# Designing a minibinder for ribosomal protein uS11

The target is the bacterial small ribosomal subunit protein uS11.

Target sequence: MARKKNTKRKVKKNVPLGIAHIHTTFNNTIVTITDLNGNAVTWSSAGALGFKGSRKSTPFAAQLAAEAVAKAAMEHGMVKVETFITGPGPGREAAIRSLQAAGLEITAIKDVTAVPHNGCRPPKPPRG

Starting binder sequence: QPYENLSREELEQLLAELEARFDELMREKGEEYAADEKETLDEQRRLVEEAIRNGNLRFARVYVNIYRAMLDQLAQQ

Predicted starting complex, target first:
């Protein structure tokens, strides 16, 4: 039987261009896609996908989080994203590749990890 | 960028309001119900705080909107 009638072009937002925000820590990976004004379109994280403990910081968890988010964004019409990366976790490259593999064109990649006006080094990763 | 003080204060006020909303949701849902979402929300809140502290108010605005969207989604569950 049909699920939601909402499968058709219900134009909530036609958002062809967006920004992917990938935030990685040693405990989690959060992937969020916004429009160019910063309004959130969709998000996911390793925890929201059910990963537990150290598995939340793996490249595989990051890949699945990014894939889920990319597919949801493409349902809103997204085609291209600029990608902003925060944090040193091991999943950042996997997340980027997963966005591309799902079908989004990445127009730029910027590392925006905590860079205040004096070139502070990144925060130390927590051990946990 | 002399007007960032007004924007900074508005962002701090908005963050405080969203933190209060987060606390209410945790009481209503129970911490066991939203444990993994709580960690994600805490991480997002820290991104807002860091952006404000670093004076990066454009990113702070983006990050706080994401935090609000996460709270909205949690409230609907």

All structures here are computed, and effects on binding come from scoring those predicted interfaces, not from measurement.

## Around the target's C-terminal loop

Trial 1. What does R46E + A51F + N56Q, written R46->E + A51->F + N56->Q, do for the binder? Its R46 and A51 sit on helix 2 and N56 in the following loop, and none has a consistent contact with the target.

Prediction: Affinity is higher, and all three mutations are kept. F51 rests against target V112 and A114, while Q56 grazes the same loop. Binder L47 also reaches target T86, and binder Y63 hydrogen-bonds to target H21. The phenyl ring plausibly covers nonpolar surface that alanine cannot reach, though its share of the gain is not isolated.

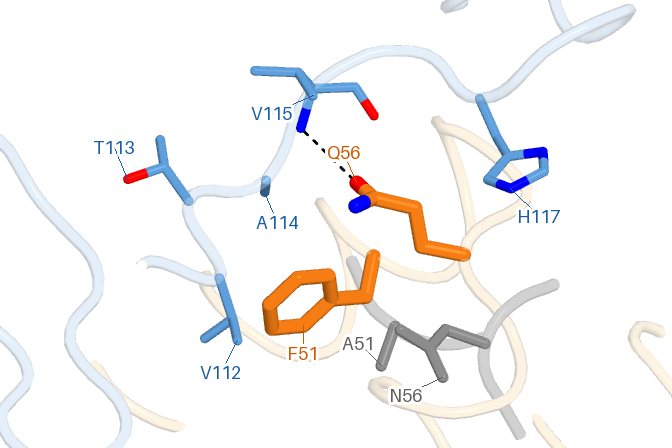
A51->F and N56->Q beside target V112 to V115, with old side chains in gray, new ones in orange and target residues in blue. Throughout, dashed lines are the polar contacts of just the one model drawn; the description keeps to bonds found in a majority of the models.

Trial 2. How does E43->L + Q73->R compare with the best design so far? E43, on helix 2, hydrogen-bonds to target T25 and N28, and Q73, on helix 3, to target W43.

Prediction: The pair is neutral and is not adopted. L43 lies against target N28 and I30, R73 lies against target W43, and binder T40 loses its hydrogen bond to target N28. New packing may roughly repay the lost bonds.

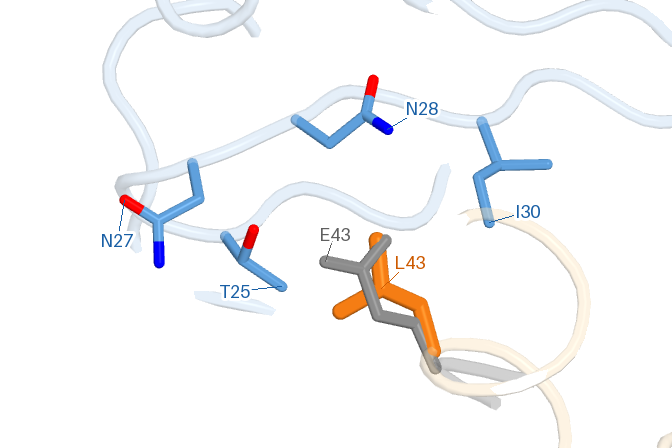
E43->L with target T25, N28 and I30.

Trial 3. What about N54->Y + A69->G? N54, at the end of helix 2, touches target V115 and P116, while A69 on helix 3 brushes target A40.

Prediction: This variant is superior by the score and becomes the best design so far. Y54 extends the contact to target A114 and C120, and G69 stays marginal. Elsewhere, binder Q1 bonds to the backbone of target L36, and binder L41 meets target W43. A broad aromatic ring probably suits this largely nonpolar stretch, although the glycine may contribute too.

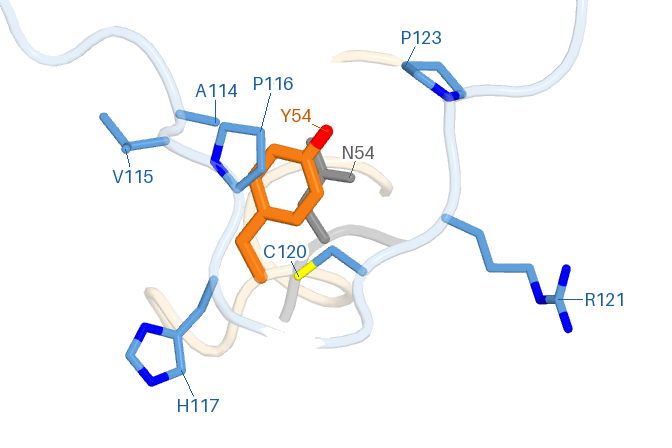
N54->Y with target A114, V115, P116 and C120.

## Along helix 2 and across to helix 3

Trial 4. What follows from E43->L + Q56->L + V62->D? E43 hydrogen-bonds to target T25 and N28, Q56 now bonds to the backbone of target V115, and V62 on helix 3 just reaches target H21.

Prediction: The design is far less likely to bind, by the model, and is dropped. L43 contacts target N28 and I30, L56 contacts target A114, and D62 finds no lasting partner. Several polar links elsewhere vanish, including the salt bridge from binder D36 to target K52. Leucine side chains cannot hydrogen-bond, and the accumulated losses may outweigh their packing.

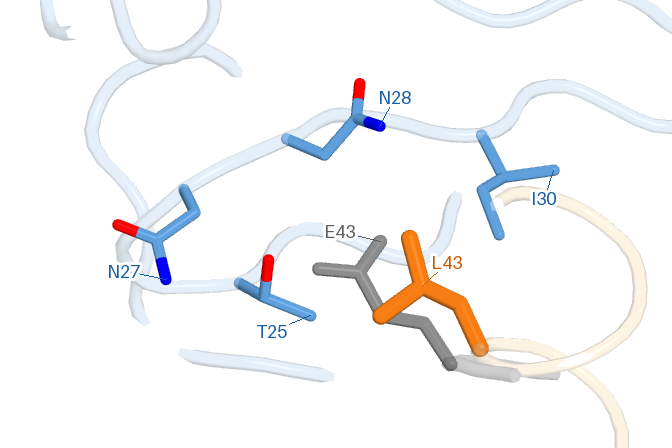
E43->L near target T25, N27, N28 and I30.

Trial 5. How does E39->L + E46->R fare on helix 2? E39 forms a salt bridge with target K56, whereas E46 has no regular target partner.

Prediction: Affinity is lower, so both glutamates stay. L39 only skims target K56, R46 remains unengaged, and binder L41 parts from target W43. Removing the charge that complements the lysine is a likely cost.

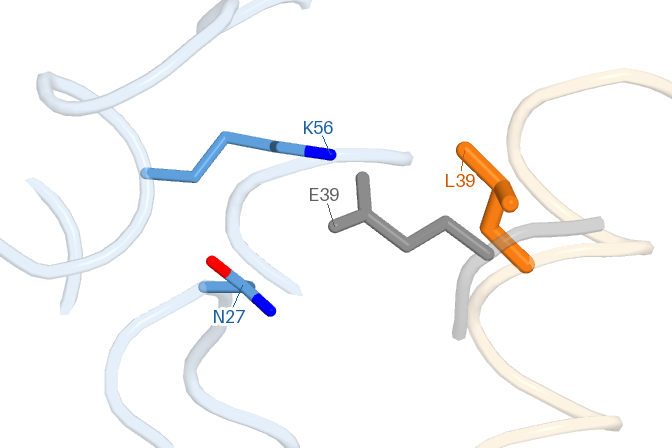
E39->L with target N27 and K56.

Trial 6. What is the effect of L47->Y + Y54->F? L47 leans on target H23, and Y54 covers target A114, V115, P116 and C120.

Prediction: The combination is deleterious and is set aside. Y47 hydrogen-bonds to target H23 and T86, while F54 trades target A114 and C120 for H117. The new bonds may not repay the cost of burying polar groups, or the shifted ring at 54 may fit less well.

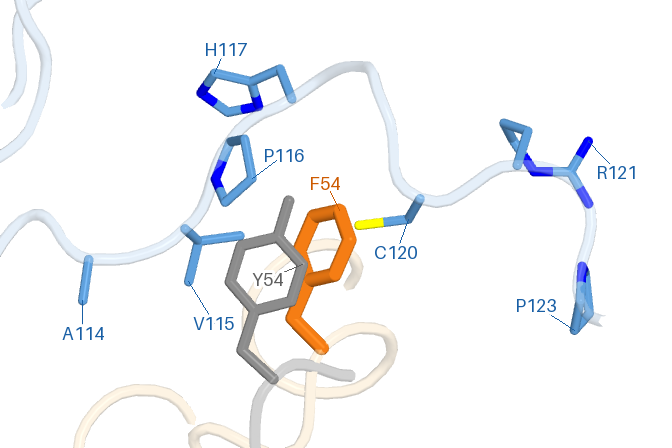
Y54->F with target A114 to H117 and C120.

Trial 7. What happens with D36->G + Q73->I? D36 on helix 2 makes a salt bridge to target K52, and Q73 hydrogen-bonds to target W43.

Prediction: Binding is more likely, by the model, and both mutations carry forward. I73 lies along target A40, V41, T42 and W43, while G36 lightly meets target S45, G47 and A48. Binder E37 gains contact with target A48, and binder M70 a backbone hydrogen bond to target W43. Wider nonpolar packing, perhaps with a closer approach allowed by glycine, seems to outweigh the loss of the salt bridge and some hydrogen bonds.

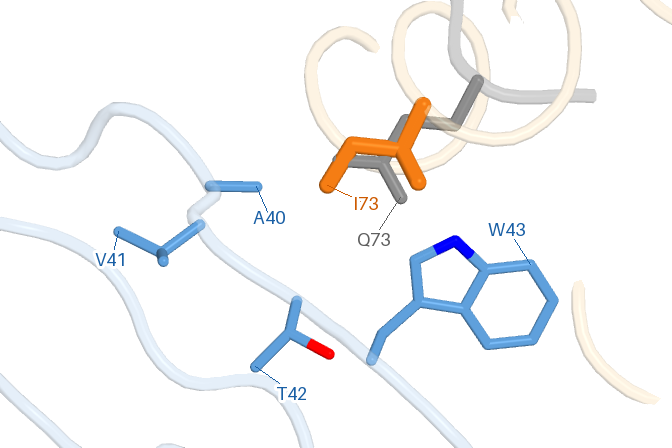
Q73->I with target A40, V41, T42 and W43.

## The target's sheet and its flanking loops

Trial 8. What does G55->V + I66->L do? G55 sits in the binder's loop, largely clear of the target, and I66 on helix 3 nestles against target H21 and T32.

Prediction: The variant is far inferior by the score and is discarded. It cannot be placed reliably on the target, so contacts offer no explanation. Valine might strain a turn that needs glycine, or leucine's different branching might fit the sheet poorly.

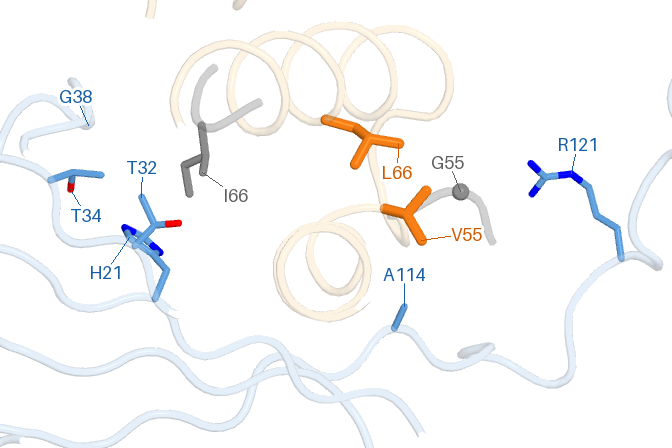
G55->V and I66->L overlaid on the earlier design's pose, with target H21, T32, T34 and A114.

Trial 9. Where does E37->L + E39->D + E43->Y lead? On helix 2, E37 touches target W43 and A48, E39 pairs with target K56, and E43 bonds to target T25 and N28.

Prediction: Affinity is much lower, and the glutamates are retained. L37 preserves the packing, D39 keeps the salt bridge and adds a bond to target N28, and Y43 hydrogen-bonds to target N27 instead. With so much preserved, the contacts do not readily explain the size of the drop.

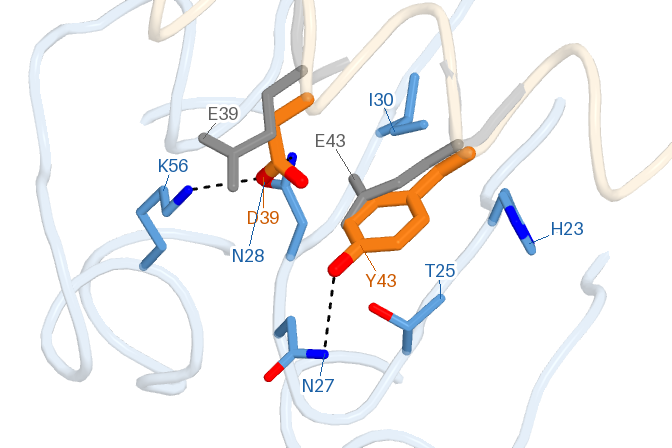
E43->Y and E39->D with target T25, N27, N28 and K56.

Trial 10. How does the interface respond to L47->A + I66->F? Both residues face the sheet, L47 at target H23 and T86, and I66 at target H21 and T32.

Prediction: The pair is strongly deleterious and goes no further. A47 hardly reaches target H23, and F66 exchanges target T32 for T34. Binder Y54 loses target A114 and V115, and binder Y63 loses target V112. Shrinking one side chain while enlarging the other may tilt the binder away from that loop.

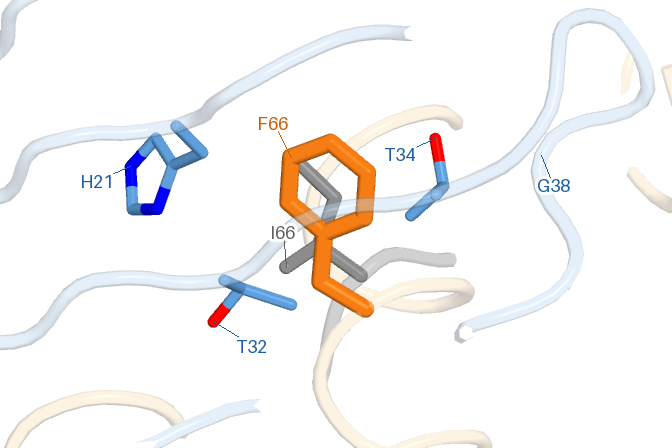
I66->F with target H21, T32 and T34.

Trial 11. What comes of I66->D + R68->L + L74->F on helix 3? I66 contacts target H21 and T32, R68 has no persistent partner, and L74 touches target W43.

Prediction: By the model, this design is much less likely to bind, and it is not kept. D66 holds only target H21, while the contacts at 68 and 74 are unchanged. Partly burying a charge in isoleucine's place is a plausible penalty.

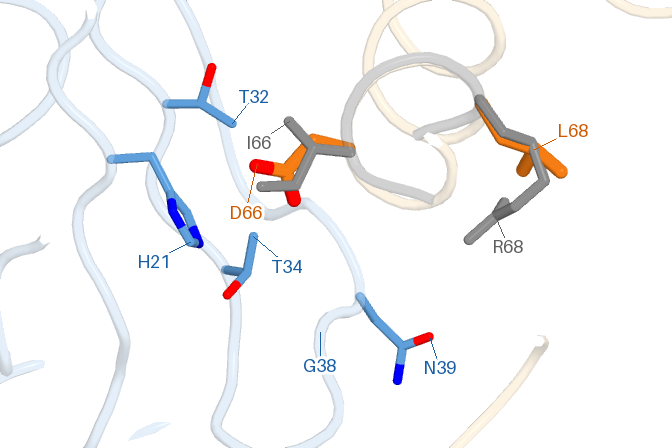
I66->D and R68->L with target H21, T32, G38 and N39.

Trial 12. And F59->Y + M70->Q? On helix 3, F59 sits against target V112, and M70 meets target W43 through packing and a backbone hydrogen bond.

Prediction: Affinity is about the same, so the best design so far stands. Both new residues preserve those contacts, and Q70 adds a hydrogen bond to target T32. That bond may simply replace one the amide would make with water.

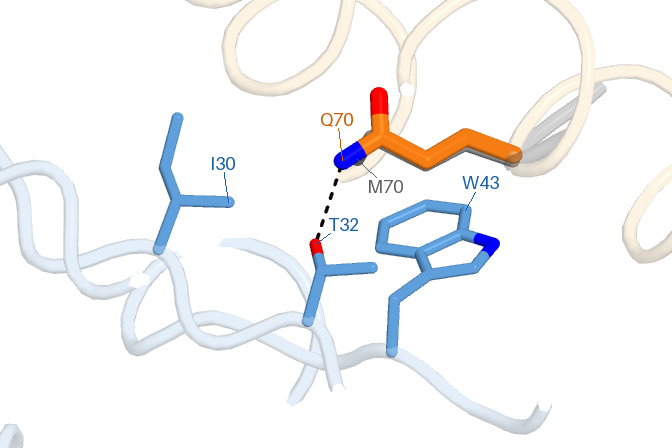
M70->Q with target I30, T32 and W43.

## Around target N28 and V115

Trial 13. What do the charge changes E43->R + N65->E bring? E43 bonds to target T25 and N28, and N65 on helix 3 to the backbone of target G38.

Prediction: The result is markedly inferior by the score, and neither mutation stays. R43 merely rests on target T25, and E65 grazes target G38 to A40. Binder Q56 also loses its bond to target V115. Arginine may be too long for its site, and glutamate, unlike asparagine, cannot donate a hydrogen bond to a backbone carbonyl.

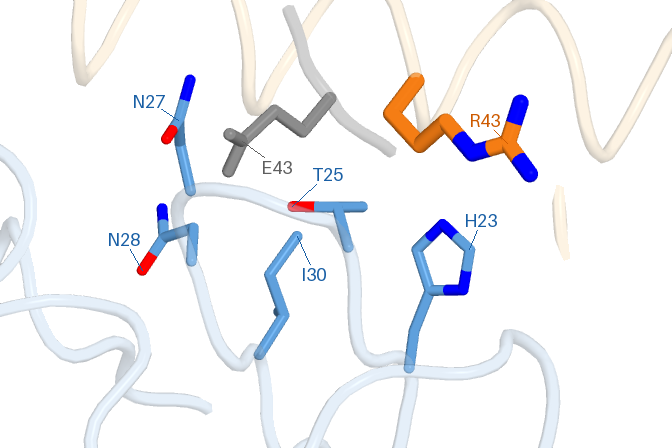
E43->R with target H23, T25 and N28.

Trial 14. How does T40->L + Q56->N turn out? T40 on helix 2 hydrogen-bonds to target N28 and S45 and touches target I30 and W43. Q56 bonds to the backbone of target V115 and touches target H117.

Prediction: These mutations are deleterious together and are left behind. L40 still packs but makes neither hydrogen bond, and N56 only brushes target H117. Position 40 probably benefits from a small hydroxyl side chain, while asparagine may be too short at 56.

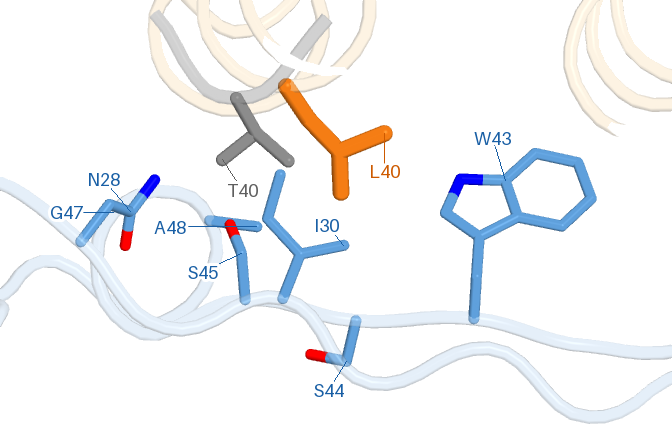
T40->L with target N28, I30, W43 and S45.

Trial 15. What of T40->S + F59->Y? T40 links target N28 and S45 by hydrogen bonds, and F59 contacts target V112.

Prediction: The pair is beneficial, giving a new best design so far. S40 keeps both bonds and still touches target I30 and W43, while Y59 stays on target V112. The nearly unchanged contacts leave the gain unexplained. F59->Y also appears in the neutral trial 12, but with a different partner, so neither mutation is isolated.

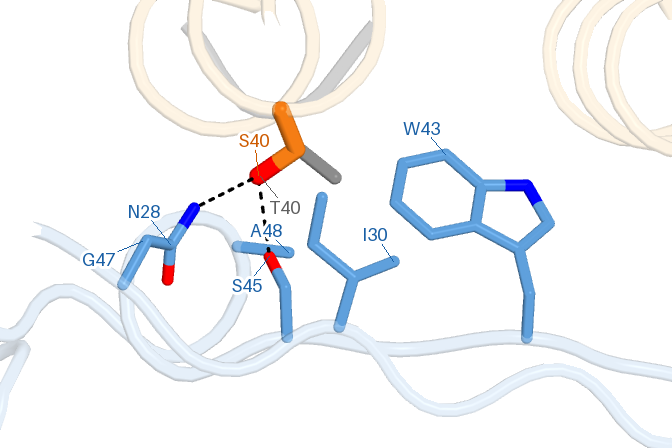
T40->S with target N28, I30, W43 and S45.

Trial 16. What does E43->K + L47->H + Q56->N yield? E43 hydrogen-bonds to target N28, L47 lies on target H23 and T86, and Q56 bonds to the backbone of target V115.

Prediction: Affinity is far lower, and the variant is dropped. Neither K43 nor N56 keeps its predecessor's hydrogen bond, although H47 retains the packing and bonds to target T86. The lost links probably matter, and a positive charge at 43 may be unwelcome on this basic target.

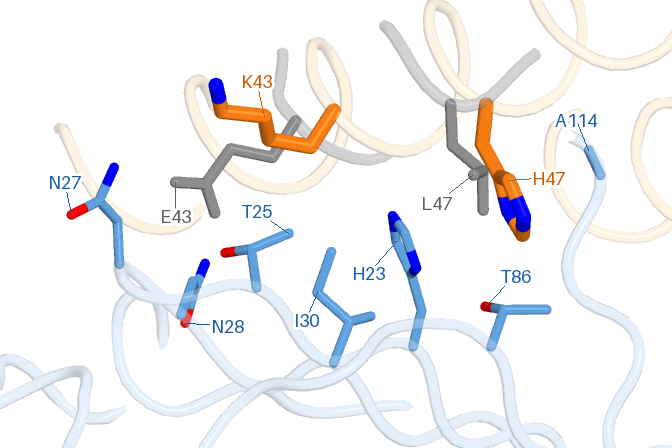
E43->K and L47->H with target H23, N28, I30 and T86.

Trial 17. How does Y54->I + I73->T compare? Y54 spans target A114 to P116, and I73 spans target A40 to W43.

Prediction: This design is inferior by the score, so Y54 and I73 remain. I54 reaches only target A114, and T73 only target W43. Binder L41 and Q56 also lose their links to target W43 and V115, respectively. The smaller side chains probably cover too little of each patch.

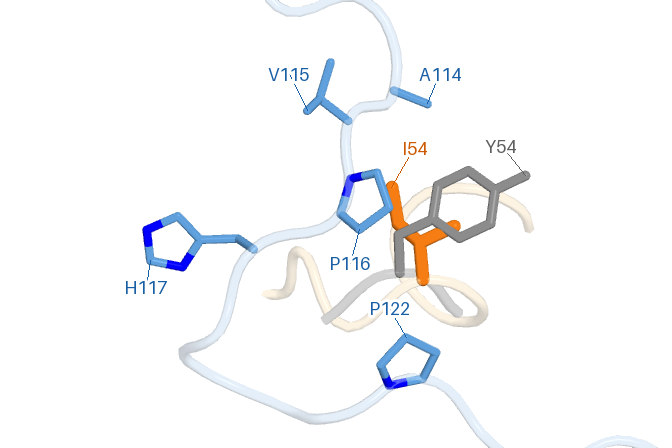
Y54->I with target A114, V115 and P116.

## The whole interface

The best design overall comes from trial 15 and carries D36->G + T40->S + R46->E + A51->F + N54->Y + N56->Q + F59->Y + A69->G + Q73->I. It is far superior to the start by the score, and its interface is predicted with confidence.

Final binder sequence: QPYENLSREELEQLLAELEARFDELMREKGEEYAAGEKESLDEQRELVEEFIRYGQLRYARVYVNIYRGMLDILAQQ

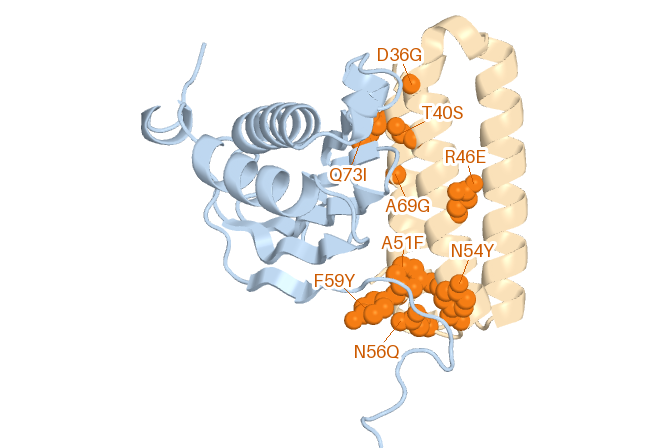
The final complex, with the target in pale blue, the binder in pale orange and side chains that differ from the start as orange spheres.

Since the mutations come in groups, preferences at single positions are inferences. The predictions favor broad packing on three patches: aromatic F51 and Y54 on the target's A114 to P116 loop, aliphatic L47 and I66 on the sheet around target H23 and H21, and I73 along target A40 to W43. Binder Y59 and Y63 add cover at target V112, as M70 does at target W43.

Around that packing, they favor polar groups of suitable reach: a small hydroxyl side chain at binder position 40 for target N28 and S45, glutamate at 43 for target N28, an acid at 39 for target K56, and glutamine at 56 for the backbone of target V115. They disfavor designs that put a positive charge at 43, replace L47 or I66, shrink 54 or 73, or shorten 56, and an extra hydrogen bond gives no assurance of higher predicted affinity.